The target is a CopC domain-containing protein from an unclassified Devosia.

Target sequence: MHTIIRNLARAAALAIFCVGAQTLPSLAHAELVSSVPAADAVVEVMPEALVLTFSESIEPAFSKIEIVGPDGLAVGGTSFAIDPANGASVIVTLPAGLPDGSYTVDWAAVAADGHKVSGTYSFDVK

Starting nanobody (VHH), numbered sequentially along the chain: QVQLVESGGGLVQAEGSLRLSCLVSGDTIEGNAMGWYRQAPGKQREFVARISRFGSTKYADSVRGRFTISKDNSKKTLYLQMGSLQPEDTAVYYCRLDSDPPYWGQGTQVTVSS

This is the structural model for those sequences.
């Protein structure tokens, strides 16, 4: 009798845990997990490239990354490519000669299933 | 041909508010970034605010927390809500459509008296 009651209580605890887990946000879409420079970072030297790492691989043909400089204009002369060592990472190559100041990175990622997610972050140079 | 027409400028006392509008004709505003710039007499035109084609926003430090950029794609209109206005905000305000080629409006005067 006690053994059956204890097994039922364990099943109820698992059901409660599963219900609680159902309230968590979905992780089925591409999210920005990290970047280099990090969001809100202050760096002394403008990097030669940015690295954006997503929670899953993205479709580069349908994804966009735009860097906006202190003058409010998009930085020209950038290129981006999937990191050949990590399909969830994107390397954005920057031109030389960019001024110090606040930079904003606007991104839109399309996951393999076609879902689109976008976001923004900033970093400062000096 | 694309045309941008600003409106909503005027004279306002310090700490007052204004909302600027920029109506775009001859094209859609979806898929392009848009922004507001301003120019005081004898000064270079300076960045105020931008809304990206993805909907994210960027502000000049001097206006952050006081100004809000938004757009309404169905009305083809860009907005700038300006709050807590100071005499230093006095300028001609221009909207910009960040297309290729880019387009500028003719400007609307904002004057903030102390």
């Amino acid at each position: 009798m006690h053994t059956i009651i204890r097994n039922l209580a364990r099943a109820a605890a698992l059901a409660i845990f599963c219900v609680g887990a159902q309230t968590l946000p979905s992780l089925a879409h591409a999210e920005l997990v990290s970047s280099v420079p990090a969001a809100d970072a202050v760096v002394e030297v403008m990097p030669e490239a940015l690295v954006l790492t997503f929670s899953e691989s993205i479709e580069p043909a349908f994804s966009k990354i735009e860097i906006v400089g202190p003058d409010g204009l998009a930085v020209g002369g950038t290129s981006f490519a999937i990191d050949p060592a990590n399909g969830a990472s994107v390397i954005v190559t920057l031109p030389a000669g960019l001024p110090d100041g606040s930079y904003t990175v606007d991104w839109a990622a399309v996951a393999a299933d076609g879902h689109k997610v976008s976001g923004t972050y900033s970093f400062d140079v000096k | 041909q694309v045309q941008l027409v600003e409106s909503g400028g005027g004279l306002v006392q310090a700490e007052g508010s204004l909302r600027l509008s920029c109506l775009v004709s001859g094209d859609t505003i979806e898929g392009n970034a848009m922004g507001w710039y301003r120019q005081a007499p004898g000064k270079q035109r300076e960045f105020v605010a931008r809304i990206s084609r993805f909907g994210s926003t960027k502000y000049a430090d001097s206006v952050r927390g006081r100004f809000t950029i938004s757009k309404d794609n169905s009305k083809k209109t860009l907005y700038l809500q300006m709050g807590s206005l100071q005499p230093e905000d006095t300028a001609v305000y221009y909207c910009r459509l960040d297309s290729d080629p880019p387009y500028w409006g003719q400007g609307t005067q904002v004057t903030v008296s102390s």

All structures and binding outcomes described here were computed, and none was measured.

The binder variant S52Y+R96Y scored below the starting design, which served as the baseline. It placed tyrosines at a small polar position in CDR2 and a positively charged one in CDR3. Neither design could be positioned reliably on the target, so contacts did not explain the result, and the effects of the two mutations could not be separated.

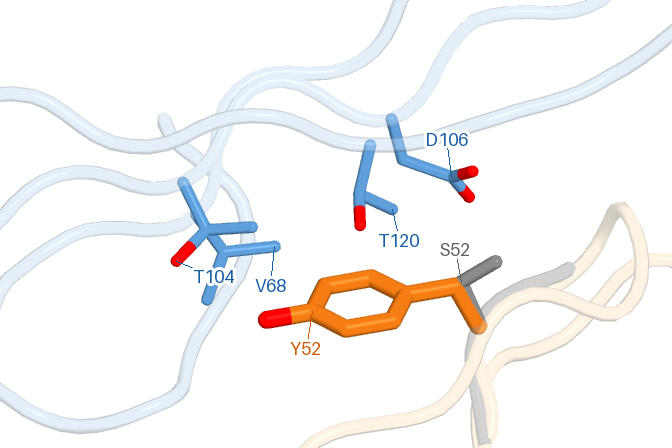
S52Y near target V68, T104, D106 and T120, with the old binder laid onto the new pose; in close-ups the old side chain is gray, the new one orange and the target's residues blue. Dashes in these pictures mark polar contacts in a single prediction; the text goes by what most predictions agree on, which may be fewer bonds.

With R53S, predicted binding was weaker than for the baseline. This CDR2 mutation exchanged a long, cationic side chain for a short hydroxyl-bearing one. The binding mode remained uncertain, leaving open whether the loss of charge or of size mattered.

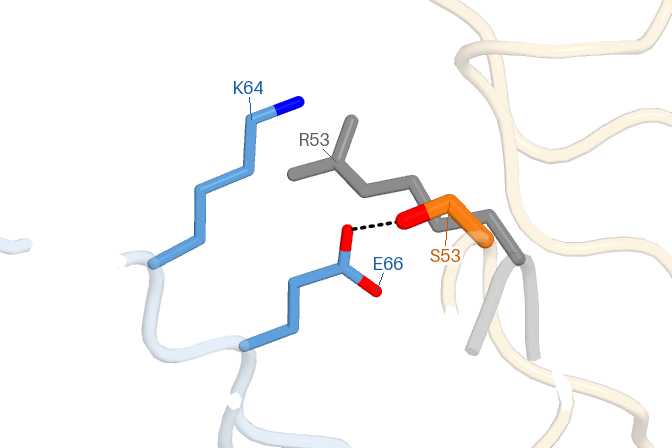
R53S, shown with target K64 and E66.

S52H was predicted to bind more weakly than the baseline. Histidine kept the capacity for hydrogen bonding at this CDR2 position but added a rigid ring. No dependable contacts were available for either residue.

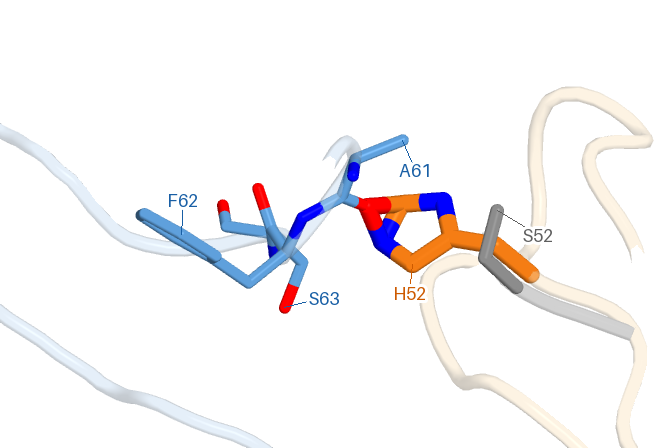
S52H with target A61, F62 and S63, the old binder laid onto the new pose.

F54D, also in CDR2, scored below the baseline. A hydrophobic ring gave way to a small carboxylate, which is costly to remove from water. The loss of aromatic surface may have mattered, although the nanobody's placement was too uncertain to show this.

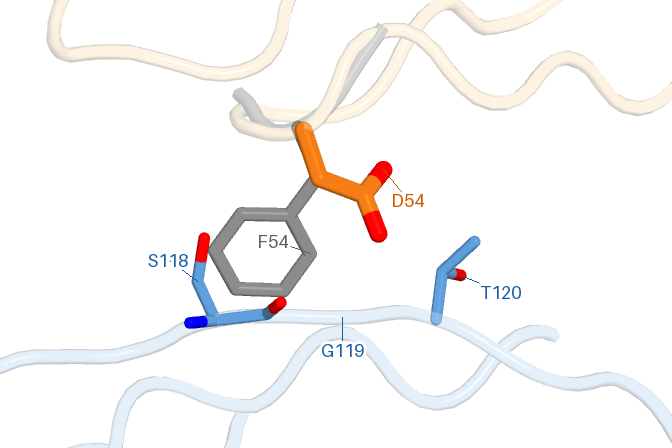
F54D with target S118, G119 and T120, the old binder laid onto the new pose.

For R50Q+K58E, predicted binding was weaker. The pair neutralized one positive charge in CDR2 and reversed another, a change that would disfavor approach to an acidic surface. The models identified no trustworthy partner for either position, and the result applied only to the pair.

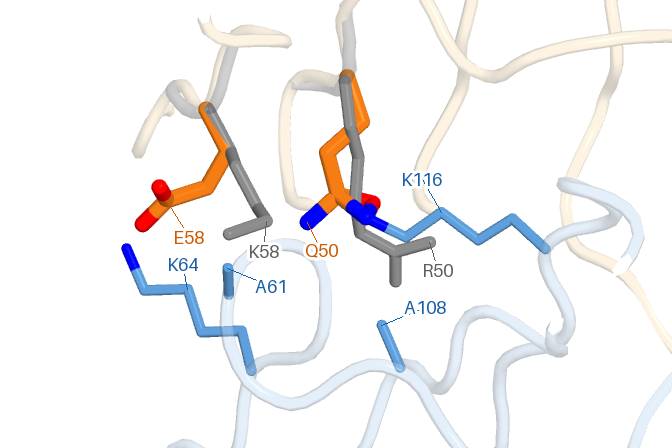
R50Q+K58E with target A61, K64, A108 and K116, the old binder laid onto the new pose.

The single mutation K58N scored below the baseline. It replaced the long, flexible lysine with a short, neutral amide. Charge or reach may therefore have been useful here, but the orientation on the target was again unresolved.

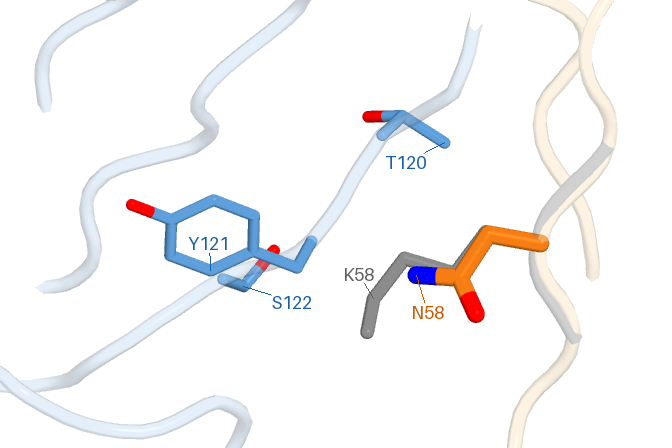
K58N with target T120, Y121 and S122, the old binder laid onto the new pose.

R50N was predicted to bind more weakly than the baseline. Asparagine can form hydrogen bonds, but it lacks the length of arginine and cannot form a salt bridge. Both variants that removed R50 had thus lost ground, suggesting a role for arginine that the uncertain models could not locate.

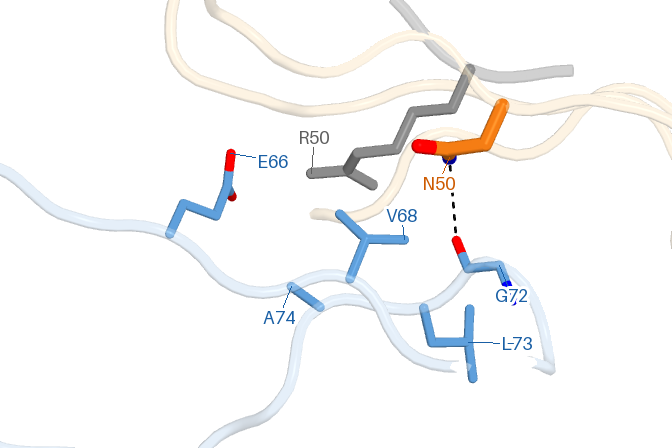
R50N, shown with target E66, V68, G72, L73 and A74.

Predicted binding was weaker with S52A. This mutation removed only the serine hydroxyl, so added bulk could not account for every loss at position 52. The hydroxyl may have contributed to binding or to the shape of CDR2, but no reliable contacts supported either reading.

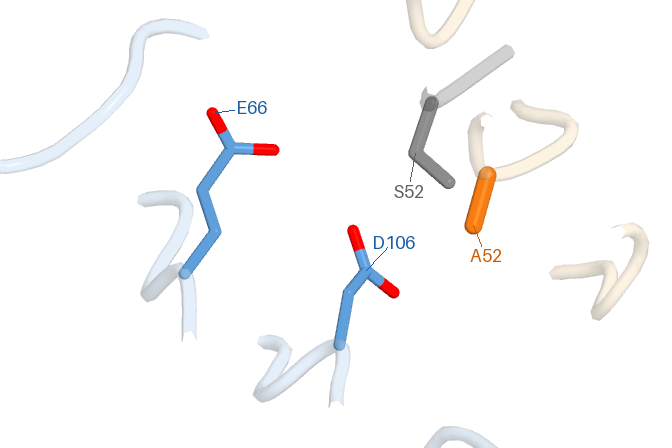
S52A, shown with target E66 and D106.

S52I scored below the baseline. Isoleucine supplied a branched hydrophobic side chain, which evidently did not compensate for the loss of serine. The variant had no well-defined binding mode from which to draw a structural explanation.

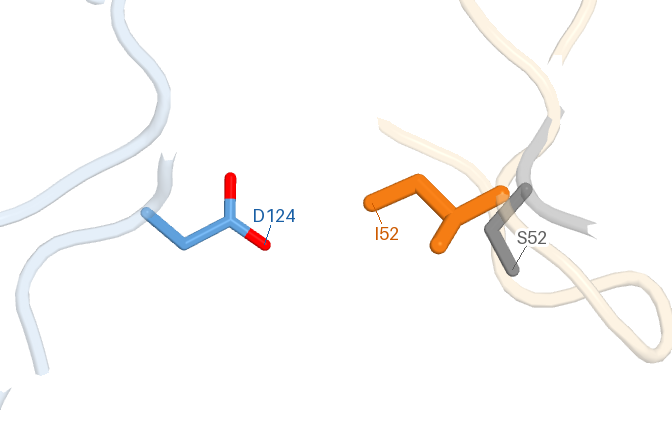
S52I with target D124, the old binder laid onto the new pose.

The CDR2 variant S56T was predicted to bind more weakly. Threonine retained the hydroxyl and added a methyl group, which takes up space and restricts the backbone. Either effect could have been unfavorable, though neither complex was modelled well enough to tell.

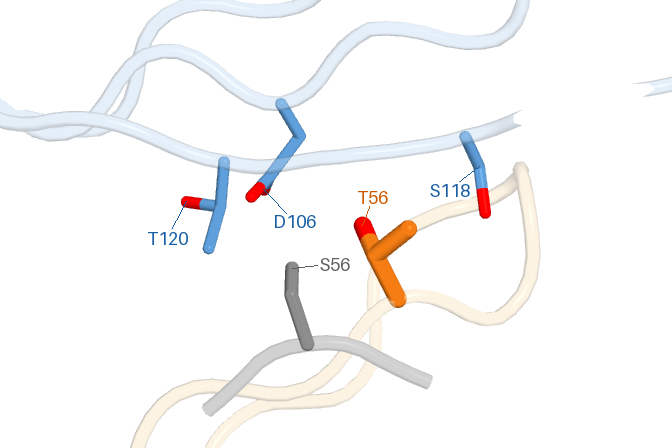
S56T, shown with target D106, S118 and T120.

S52N gave weaker predicted binding than the baseline. Asparagine is polar and only modestly larger than serine, so polarity alone appeared insufficient at this position. Its contacts could not be assigned with confidence.

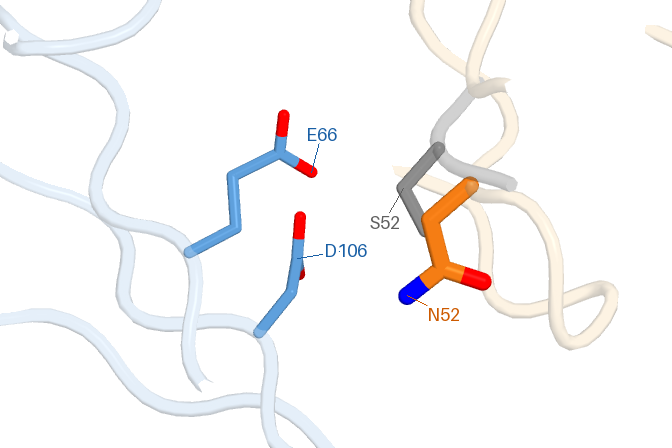
S52N, shown with target E66 and D106.

The combination S52D+R96Y scored below the baseline. It added a negative charge in CDR2 and removed a positive one from CDR3, without settling the nanobody on the target. Because R96Y appeared only alongside changes at position 52, its own effect was unknown. Every replacement of S52 had scored lower, consistent with a preference for a side chain that is both small and hydroxyl-bearing.

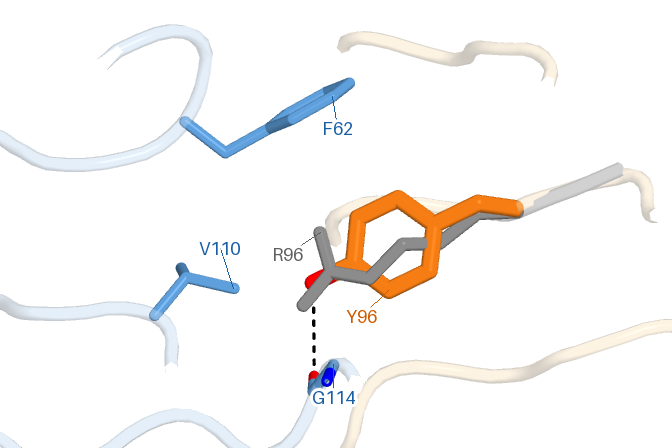
R96Y with target F62, V110 and G114, the old binder laid onto the new pose.

With S56G, predicted binding was stronger, and this variant became the baseline. The nanobody now adopted a defined position in the model, with G56 only grazing target D106 and T120. Such slight contact was unlikely to explain the gain by itself. Glycine has no side chain and allows backbone angles that other residues disfavor, so it may have let CDR2 settle against the target's strands. That reading also fitted the lower score of the bulkier S56T.

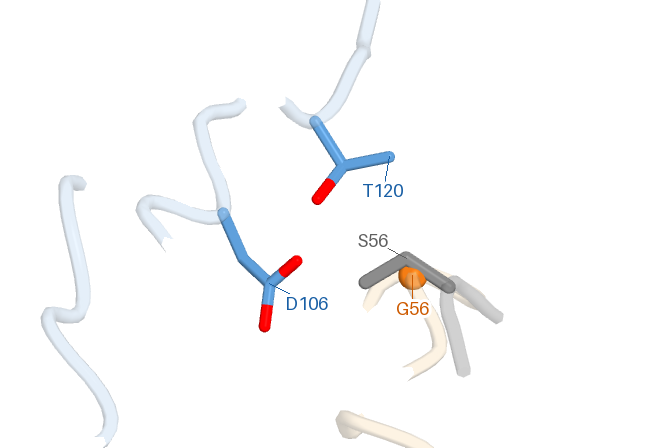
S56G, shown with target D106 and T120.

T28S, made on the S56G baseline, left predicted binding essentially unchanged. Neither threonine nor serine at this CDR1 position kept a persistent contact with the target, so removing a methyl group probably had little to alter. The mutation was not carried forward.

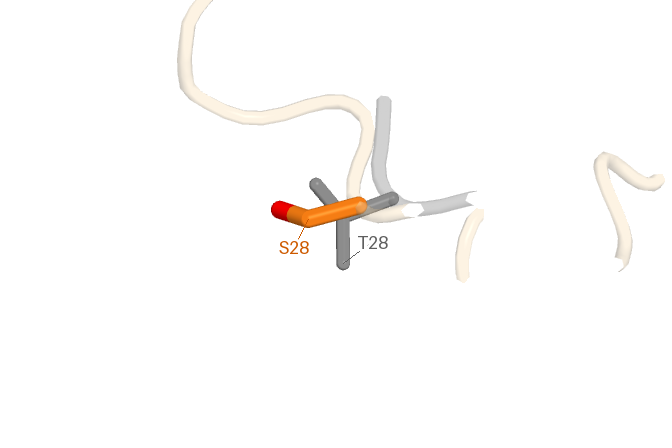
T28S, with no target residue close enough to be drawn.

R53F was predicted to bind far more tightly than the S56G baseline and was retained. In CDR2, R53 had made only glancing contact with target K64, a residue of the same charge. F53 instead lay against target K64, E66, D106, W107 and A108. Although several of these strand residues are charged, their hydrocarbon portions can support a flat ring, and phenylalanine probably filled this patch better than arginine did. The earlier loss with R53S, albeit on the starting design, suggested that removing the charge was not enough without a large packing surface.

The nanobody also shifted on the target. Binder Y37 lost its hydrogen bond to the backbone of target D71, binder F47 lost contact with D71, and binder R50 lost its hydrogen bond to the backbone of target G72. In exchange, the backbone of binder G31 formed a hydrogen bond to target K64, and Y37 came to rest on target G72 and L73. The gain may therefore have reflected the new seating as well as the ring's own contacts.

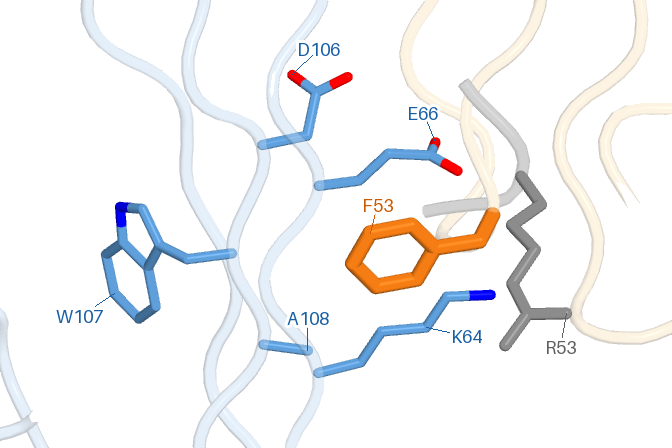
R53F, shown with target K64, E66, D106, W107 and A108.

F54W+D98E scored above the S56G+R53F baseline, and both mutations were kept. In CDR2, F54 had rested on target D106, S118 and G119. W54 stayed against S118 and G119 and added a hydrogen bond to the G119 backbone, while binder S52 now contacted D106. Tryptophan plausibly suited this spot because it combines a broad ring with an NH donor, and a target glycine leaves its backbone accessible. A need for aromatic surface would also fit the earlier result with F54D.

In CDR3, D98 had sat close to the like-charged target E66. E98, longer by one methylene, instead lay against target A74 and formed a hydrogen bond to its backbone. The extra reach may have replaced a repulsion with a favorable contact while preserving the charge. Neither mutation was tested alone, so the gain could not be assigned to one of them.

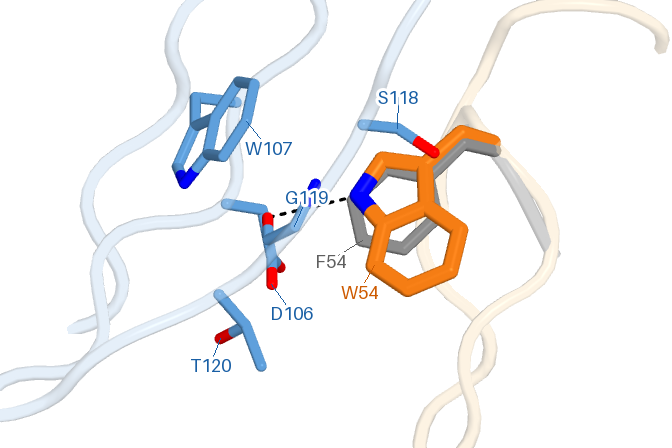
F54W, shown with target D106, W107, S118, G119 and T120.

The best design overall carried R53F+F54W+S56G+D98E. It was predicted to bind far more tightly than the starting nanobody, and its interface was modelled with confidence.

Final sequence: QVQLVESGGGLVQAEGSLRLSCLVSGDTIEGNAMGWYRQAPGKQREFVARISFWGGTKYADSVRGRFTISKDNSKKTLYLQMGSLQPEDTAVYYCRLESDPPYWGQGTQVTVSS

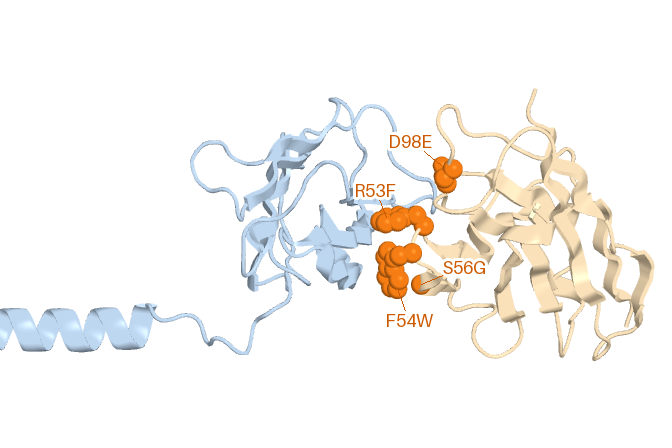
The whole final complex, with the target in pale blue, the binder in pale orange and the side chains that differ from the start as orange spheres.

Taken together, the predictions favored a binder that covered the target's strands with CDR2 and held the D71–A74 loop with framework and CDR3 residues. On the strands, the clearest preference was for an aromatic ring at binder position 53, lying across target K64, E66 and D106–A108. Beside it, the best design had a tryptophan at position 54, suited to target S118 and the G119 backbone. Small residues were favored around these rings: glycine at 56, and serine at 52, next to target D106.

Long, basic side chains were favored at binder positions 50 and 58. In the final model, R50 rested on target V68 and formed a salt bridge with D106, and K58 formed a hydrogen bond to target T104. These contacts offered a plausible, retrospective reason for the losses when either residue was replaced. The backbone of binder G31 added a hydrogen bond to target K64.

The target loop was met mainly by large side chains. Binder Y37 and F47 covered target G72, with Y37 also hydrogen-bonded to its backbone, while binder Y37, R96 and W104 lay against target L73. Binder E98 reached target A74. These roles were inferred from the model, as none of these binder positions was varied alone.

The predictions disfavored replacing S52, enlarging position 56, placing serine at 53 or aspartate at 54, and exchanging R50 or K58 for shorter, neutral residues. More tentatively, they argued against leaving an acidic binder side chain close to target E66.